# Designing a minibinder against a Microbacteriaceae VOC family protein

The site on this VOC family protein from Microbacteriaceae poses a mixed chemical problem. Its strands offer backbone groups that need hydrogen-bond partners, while nonpolar side chains lie close to charged ones. A binder has to cover the nonpolar surface without stranding polar groups away from water. All structures and binding effects here are computational predictions, with no experimental measurement behind them.

Target sequence: MTDDFEGTLAVFAAAGVRWSSVTRPVARLEAADGRVGEHPVSYAAAVGGEPRIKVISAASGSVFVPVVAGPGVLAVHHLSYWVADVEVATAALVGAGWVVEATGLDADDSVRYRYLVHPLAGRIELGLEANRAEFDAWADSPA

Starting binder sequence: LSLEELERRIDDMNGREAYRFLIELFSEYFEPNPPPYWSFDVVVKDPDDRDDDDPEDRNRRVRELFRQLLRHFYALMSEPREVDRVLYPDDDDR

The starting design, a 94-residue minibinder, pairs one strand with strands of the target and rests helices alongside. Each variant is made from the parent, meaning the best design so far. Edited residues always belong to the binder, and the residues they touch belong to the target.

1. The first variant changes arginine 50 to alanine, arginine 61 to glutamine and phenylalanine 66 to histidine. Neither arginine has a steady contact, while Phe66 rests on target Phe12 and Ala15. The edits are expected to improve binding, and this variant becomes the parent. Gln61 now meets target Val11, His66 only grazes Ala15, and Ala50 makes no lasting contact. Better coverage of Val11 may help, but no edit is tested alone.

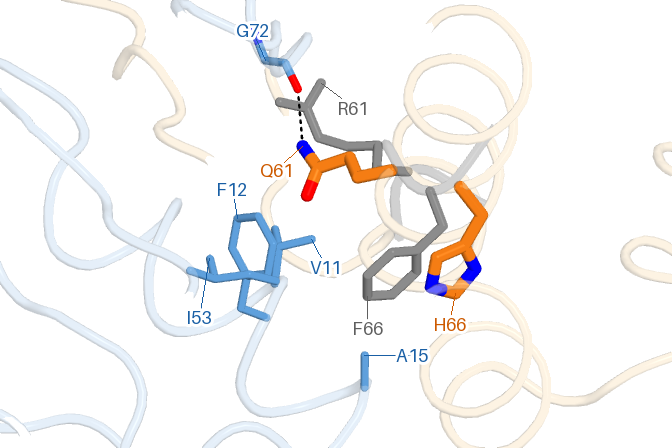
Phenylalanine 66 to histidine and arginine 61 to glutamine near target Val11, Phe12 and Ala15, with old side chains gray, new ones orange and target residues blue. These views use one predicted model apiece and draw its polar contacts as dashes; some don't hold up in repeat predictions, and the text doesn't count them.

2. Next come tyrosine 19 to aspartate, phenylalanine 40 to methionine and aspartate 53 to asparagine. Tyr19 touches target Val17, Phe40 lies on Ile53 and Val76 from the paired strand, and Asp53 has no steady partner. Against the parent, this variant likely loses heavily on binding. No reliable pose emerges, so we can only infer that removing aromatic rings from nonpolar surface is costly.

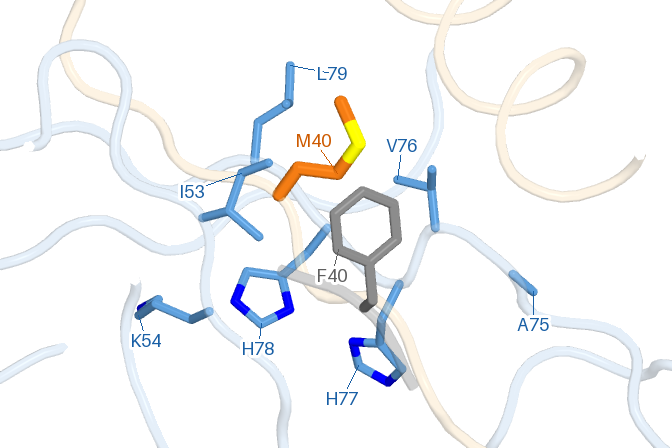
Phenylalanine 40 to methionine, overlaid on the earlier pose, near target Ile53 and Val76.

3. This variant changes arginine 16 to isoleucine, aspartate 41 to lysine and aspartate 84 to serine. Arg16 grazes target Ala15 and Gly16, and Asp84 grazes Tyr81. Asp41 touches Pro66 and hydrogen-bonds to the backbone of Val67 and Ala75. Predicted affinity turns out lower. The pose shifts, Ile16 meets Ala15 and Ser84 loses contact. Lys41 trades the Val67 bond for one to Phe64, perhaps a poorer anchor.

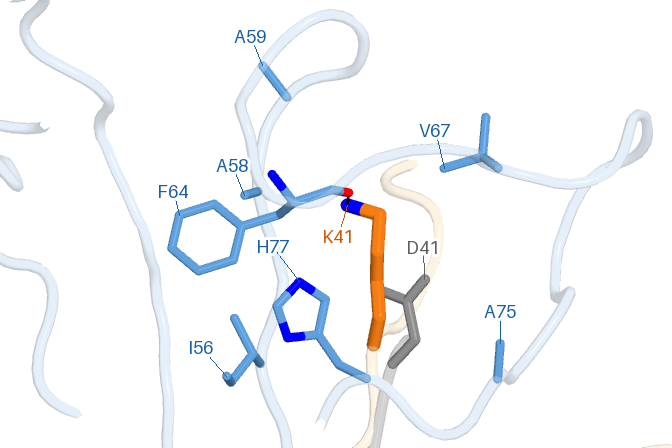
Aspartate 41 to lysine among target Phe64, Val67, Ala75 and His77.

4. Here we have phenylalanine 26 to glutamine, glutamate 64 to lysine and leucine 69 to isoleucine. Only Phe26 has a steady contact, with target Pro51. The edits are expected to weaken binding greatly. The complex has no trustworthy pose. Aromatic rings stack well on proline, so losing Phe26 is a plausible cause, though the other edits could disturb the binder's own helix.

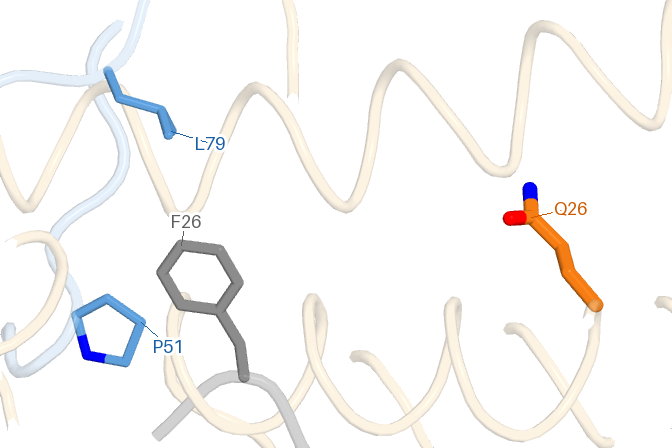
Phenylalanine 26 to glutamine, overlaid on the earlier pose, near target Pro51 and Leu79.

5. The edits are arginine 16 to methionine, aspartate 53 to leucine and aspartate 84 to leucine. The old residues at most brush the target, Arg16 at Ala15 and Gly16, and Asp84 at Tyr81. Against the parent, the trio likely loses on binding. Met16 covers target Ala15 through Val17, Leu84 meets Tyr81, and Leu53 skims Asp4 and Val73. However, the pose shifts and binder Tyr37 leaves target Phe135, which may outweigh the added packing.

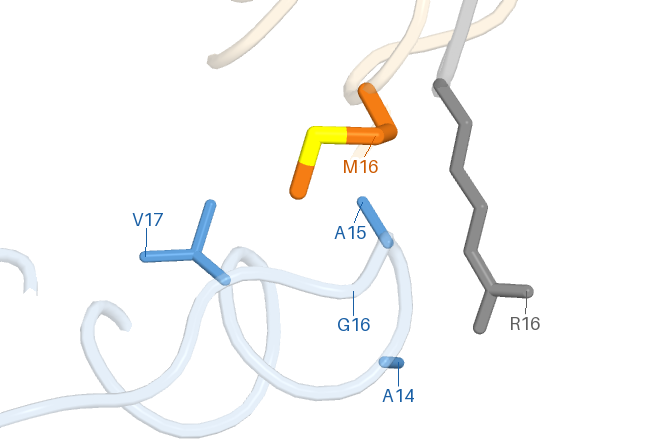
Arginine 16 to methionine beside target Ala15, Gly16 and Val17.

6. This variant pairs aspartate 41 to asparagine with aspartate 53 to leucine. Asp41 holds target Pro66, Val67 and Ala75, while loop residue Asp53 has no regular contact. Predicted affinity comes out far lower. The pose moves, and Asn41 turns to target Phe64 and His77, giving up its backbone pairing with Ala75. Both variants carrying Leu53 shift, which casts suspicion on that edit without isolating it.

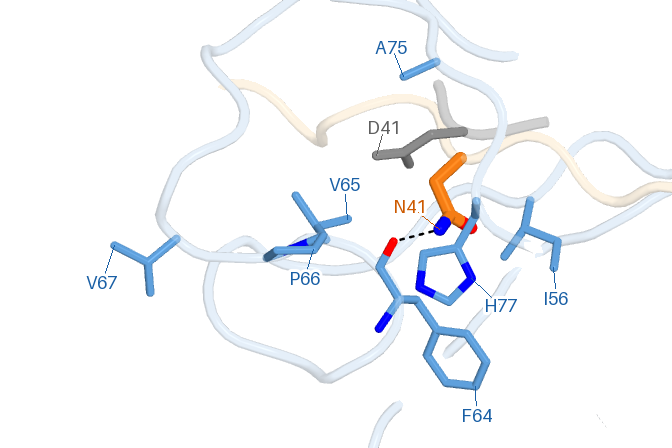
Aspartate 41 to asparagine near target Phe64, Val67, Ala75 and His77.

7. Now aspartate 41 to asparagine accompanies arginine 16 to glutamate. Asp41 again starts on target Pro66, Val67 and Ala75, and Arg16 at the edge of Ala15 and Gly16. The pair is expected to improve binding and is carried forward. Glu16 stays peripheral, while Asn41 keeps both hydrogen bonds and adds packing on Val67 and His77. Binder Val44 also pairs with the backbone of target Gly72. A neutral amide may be easier to bury here, but variant 6 shows that its success depends on the accompanying edit.

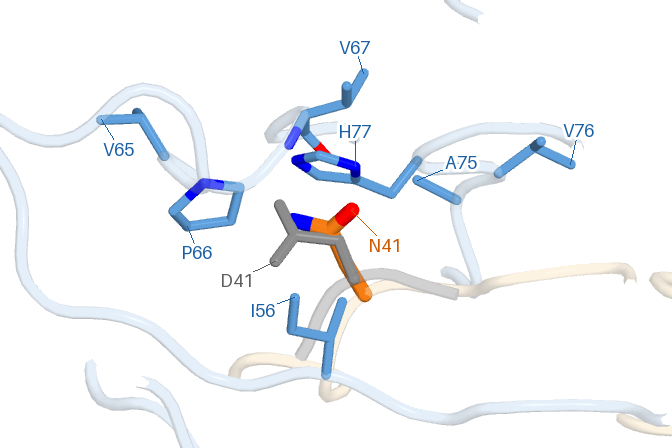
Aspartate 41 to asparagine beside target Pro66, Val67, Ala75 and His77.

8. The next edits are glycine 15 to glutamine, tyrosine 37 to glutamate and histidine 72 to asparagine. Gly15 grazes target Ala15, and His72 touches Val76 and bonds to the Leu74 backbone. Tyr37 sits among Arg52, Trp82 and Phe135, hydrogen-bonding to Arg132 and Asp136. Against the parent, this set likely loses badly on binding. Gln15 remains marginal and Asn72 drops the Leu74 bond. Glu37 forms a salt bridge with target Lys54 but approaches the like-charged Glu125 and abandons the aromatic neighbours, probably a poor exchange.

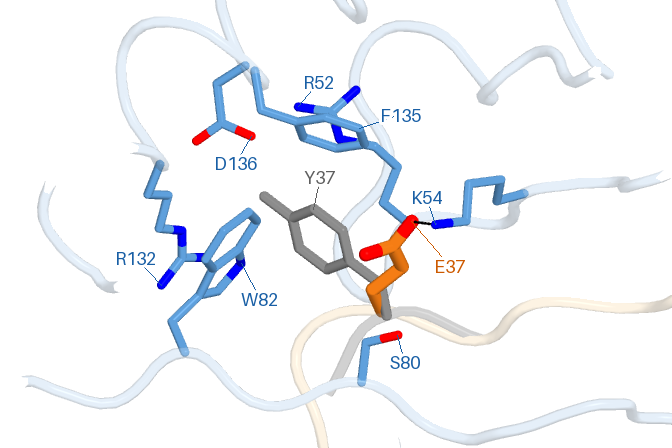
Tyrosine 37 to glutamate among target Arg52, Lys54, Trp82 and Phe135.

9. This variant changes serine 39 to valine and valine 42 to isoleucine. Ser39 hydrogen-bonds to target His78 and pairs with the backbone there. Val42 touches Asp3, Asp4, Phe5 and Ser57 and pairs with Ile56. Affinity is predicted to fall sharply. In a shifted pose, Val39 pairs with target Ser80 and Ile42 moves to Phe12, Ile53 and Leu74. The strand appears to slip out of register, possibly because valine cannot replace the serine hydroxyl.

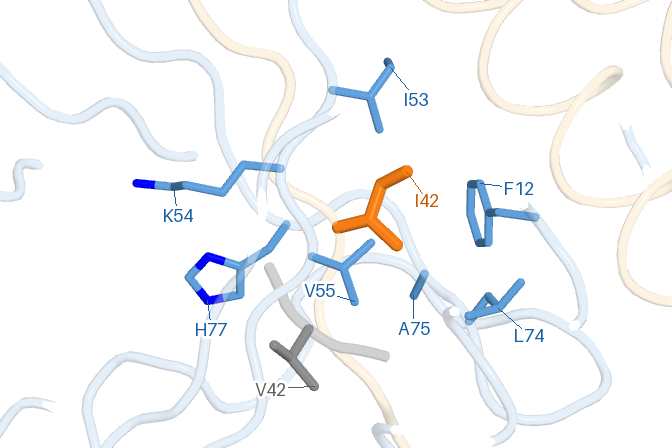
Valine 42 to isoleucine, with the old binder overlaid on the new pose, near target Phe12, Ile53 and Leu74.

10. Here the edits are tyrosine 19 to leucine and glutamate 79 to proline. Tyr19 covers target Val17 and Ile53, whereas Glu79 just brushes Leu120. They are expected to weaken binding substantially. Leu19 scarcely reaches either partner and Pro79 has no steady contact. Leucine is probably too short for this gap, although proline may also constrain the binder's loop.

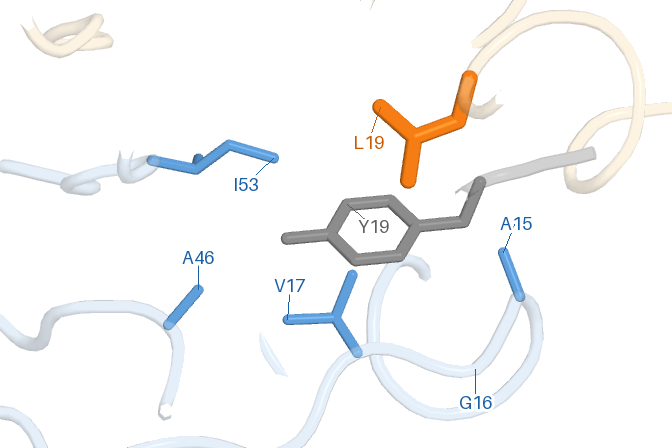
Tyrosine 19 to leucine near target Val17 and Ile53.

11. This variant combines tryptophan 38 to isoleucine with leucine 65 to alanine. Trp38 lies on target Ile53 and Leu79, and helix residue Leu65 spans Val11, Phe12 and Leu74. Against the parent, the pair likely loses by a wide margin on binding. Ile38 keeps the backbone pairing and touches Pro51 and Leu79 but leaves Ile53, while Ala65 retains only Phe12. Both smaller side chains presumably leave nonpolar space unfilled.

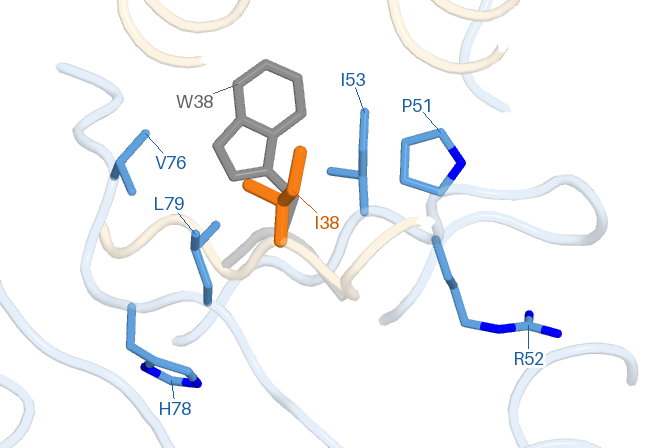
Tryptophan 38 to isoleucine near target Pro51, Ile53 and Leu79.

12. Leucine 65 to alanine now comes with isoleucine 23 to methionine and glutamine 61 to arginine. Leu65 covers target Val11, Phe12 and Leu74, Ile23 rests on Pro51 and Ile53, and Gln61 on Val11. Computed affinity ends up much lower. The pose shifts, Met23 and Arg61 make only glancing contacts, and Ala65 again keeps just Phe12. Looser helix packing may unsettle the strand, since binder Asn41 also loses its pairing with target Ala75.

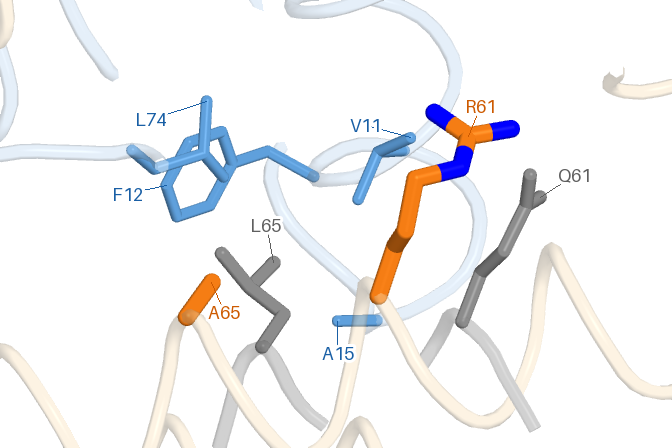
Leucine 65 to alanine and glutamine 61 to arginine near target Val11, Phe12 and Leu74.

13. The edits are glutamate 16 to phenylalanine and asparagine 41 to tyrosine. Glu16 skims target Ala15 and Gly16, while Asn41 touches Pro66 and His77 and bonds to Val67 and Ala75. The pair is expected to weaken binding markedly. Phe16 settles on Ala15 and Gly16, and Tyr41 on Ile56, Phe64 and His77. The hydrogen bonds at position 41 vanish, and ring packing apparently does not repay them.

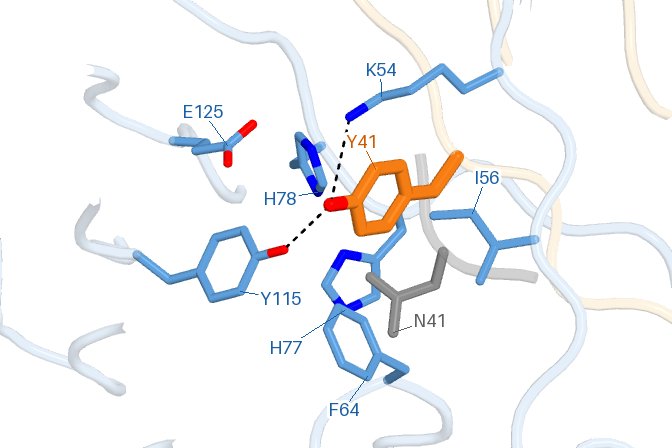
Asparagine 41 to tyrosine, with the old binder overlaid on the new pose, near target Ile56, Phe64 and His77.

14. This variant changes valine 42 to leucine, proline 47 to lysine and leucine 65 to alanine. Val42 sits against target Asp3 through Phe5 and Ser57, Pro47 grazes Met1, and Leu65 covers Val11, Phe12 and Leu74. Against the parent, it likely loses heavily on binding. Leu42 touches Asp4 and Thr8, Lys47 brushes Asp4, and Ala65 hardly reaches Leu74. Every Ala65 variant fares poorly in the predictions, suggesting that leucine's bulk matters, though other edits always accompany it.

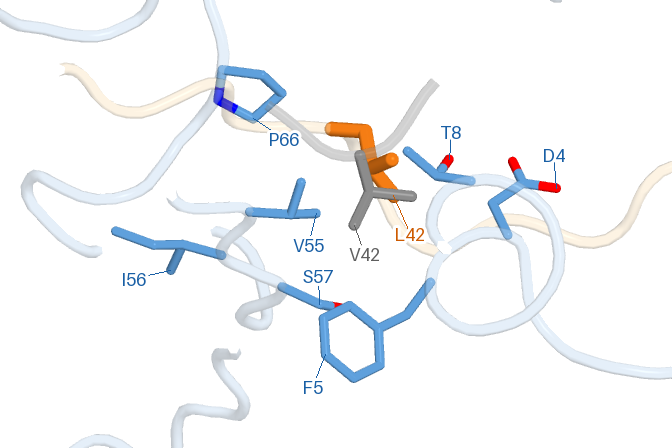
Valine 42 to leucine near target Asp4, Phe5, Thr8 and Ser57.

15. Asparagine 41 to tyrosine is now paired with arginine 58 to lysine. Asn41 bonds to the backbone of target Val67 and Ala75, and Arg58 rests on Ala14. Modelled affinity turns out far lower. Lys58 loses contact. Tyr41 keeps the Ala75 pairing this time and touches Val65, Pro66 and His77, but the Val67 bond is again missing. That shared loss suggests the position suits a short polar side chain.

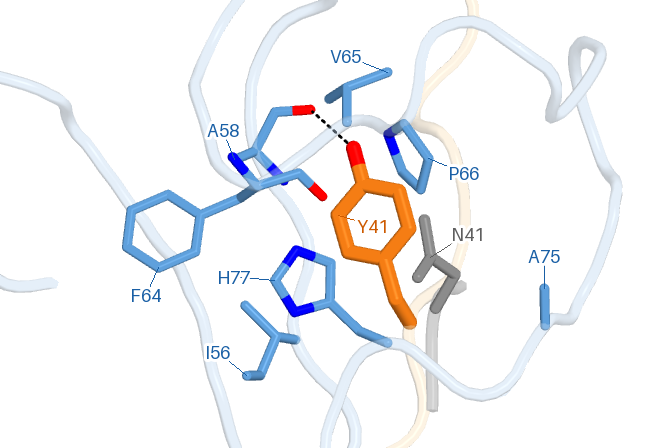
Asparagine 41 to tyrosine near target Val65, Pro66, Ala75 and His77.

16. Next are tyrosine 19 to isoleucine and serine 27 to phenylalanine. Tyr19 lies on target Val17 and Ile53, and Ser27 grazes Glu50 and Pro51. These edits are expected to weaken binding greatly. Phe27 gains packing on Pro51, but the pose shifts and Ile19 moves to Phe12 and Ala15. As with leucine, an aliphatic side chain seems unable to stand in for this tyrosine.

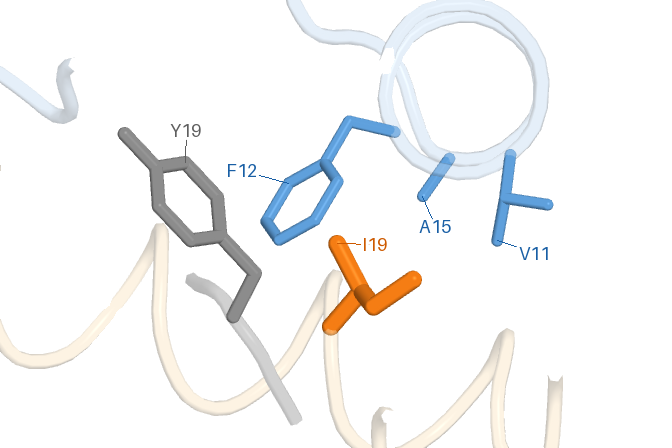
Tyrosine 19 to isoleucine, with the old binder overlaid on the new pose, near target Val11, Phe12 and Ala15.

17. This variant changes valine 42 to glutamate and valine 43 to leucine. Val42 touches target Asp3 through Phe5 and Ser57. Val43 touches Gly72 and Leu74, with backbone bonds to Asp4 and Thr8. Against the parent, the pair likely wins on binding, and it is carried forward. Glu42 keeps the Ile56 pairing and adds hydrogen bonds to Ser57 and the Phe5 backbone, while Leu43 packs against Thr8 and Leu74. Together these gains may outweigh repulsion from nearby target Asp4.

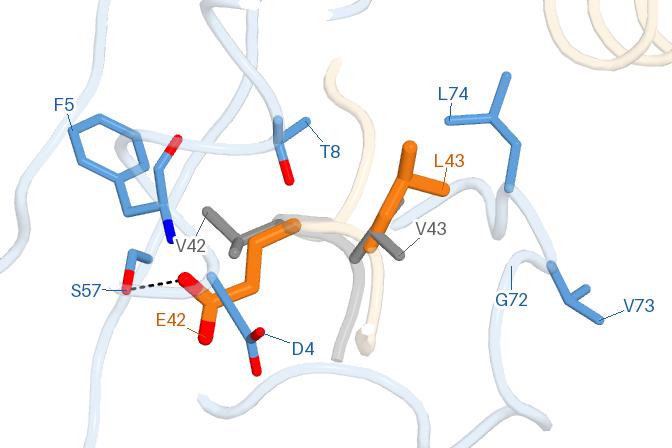
Valine 42 to glutamate and valine 43 to leucine among target Asp4, Phe5, Thr8, Ser57 and Leu74.

18. The edits here are glutamate 42 to valine, lysine 45 to asparagine and histidine 66 to tryptophan. Glu42 bonds to target Phe5, Ile56 and Ser57, Lys45 grazes Met1, Asp4 and Pro71, and His66 bonds to the Ala15 backbone. Predicted affinity comes out much lower. The pose shifts, Val42 keeps only the Ile56 pairing, Asn45 stays marginal, and Trp66 reaches Phe12 and Ile53. Earlier parents tolerate Val42, so the bulky tryptophan may share the blame with the lost hydrogen bonds.

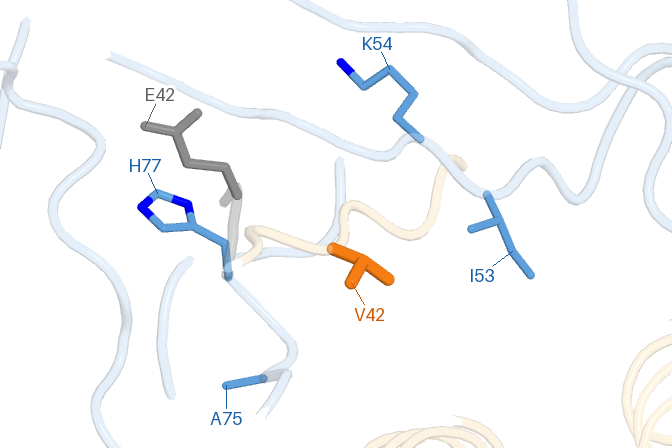
Glutamate 42 to valine, with the old binder overlaid on the new pose, near target Ile53, Lys54, Ala75 and His77.

The best design overall is variant 17, which has a confidently modelled interface and is predicted to bind far better than the start. It carries Glu16, Asn41, Glu42, Leu43, Ala50, Gln61 and His66.

Final binder sequence: LSLEELERRIDDMNGEEAYRFLIELFSEYFEPNPPPYWSFNELVKDPDDADDDDPEDRNRQVRELHRQLLRHFYALMSEPREVDRVLYPDDDDR

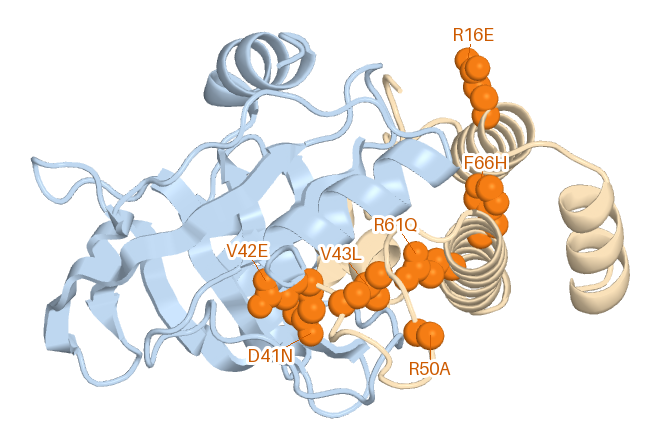
The whole final complex, with the target pale blue, the binder pale orange and side chains that differ from the start as orange spheres.

For this target, the predictions favor a binder strand, residues 37 to 41, held in register between the target strands bearing Arg52 to Ile56 and His77 to Ser80. Because edits come in groups, the preferences at individual positions are inferences. Aromatic side chains suit binder position 37, against target Trp82 and Phe135, and positions 38 and 40, over Ile53 and Val76. Polar ones suit the rest: serine at 39 for target His78, asparagine at 41 for the Val67 backbone, and, just past the strand, glutamate at 42 for Phe5 and Ser57, with leucine beside it at 43.

On the binder's helices, the predictions favor Tyr19 over target Val17 and Ile53, Ile23 and Phe26 on Pro51, and Leu65 across Val11, Phe12 and Leu74, flanked by Gln61 and His66. Binder Val83, Val86 and Leu87 cover a further patch around target Tyr81 and Leu93, though no variant tests them. The predictions argue against shrinking the large nonpolar side chains, putting lysine or tyrosine at 41, and adding hydrophobic bulk at peripheral positions such as 16 and 53. New contacts are seldom expected to pay if they cost the strand its register or hydrogen bonds.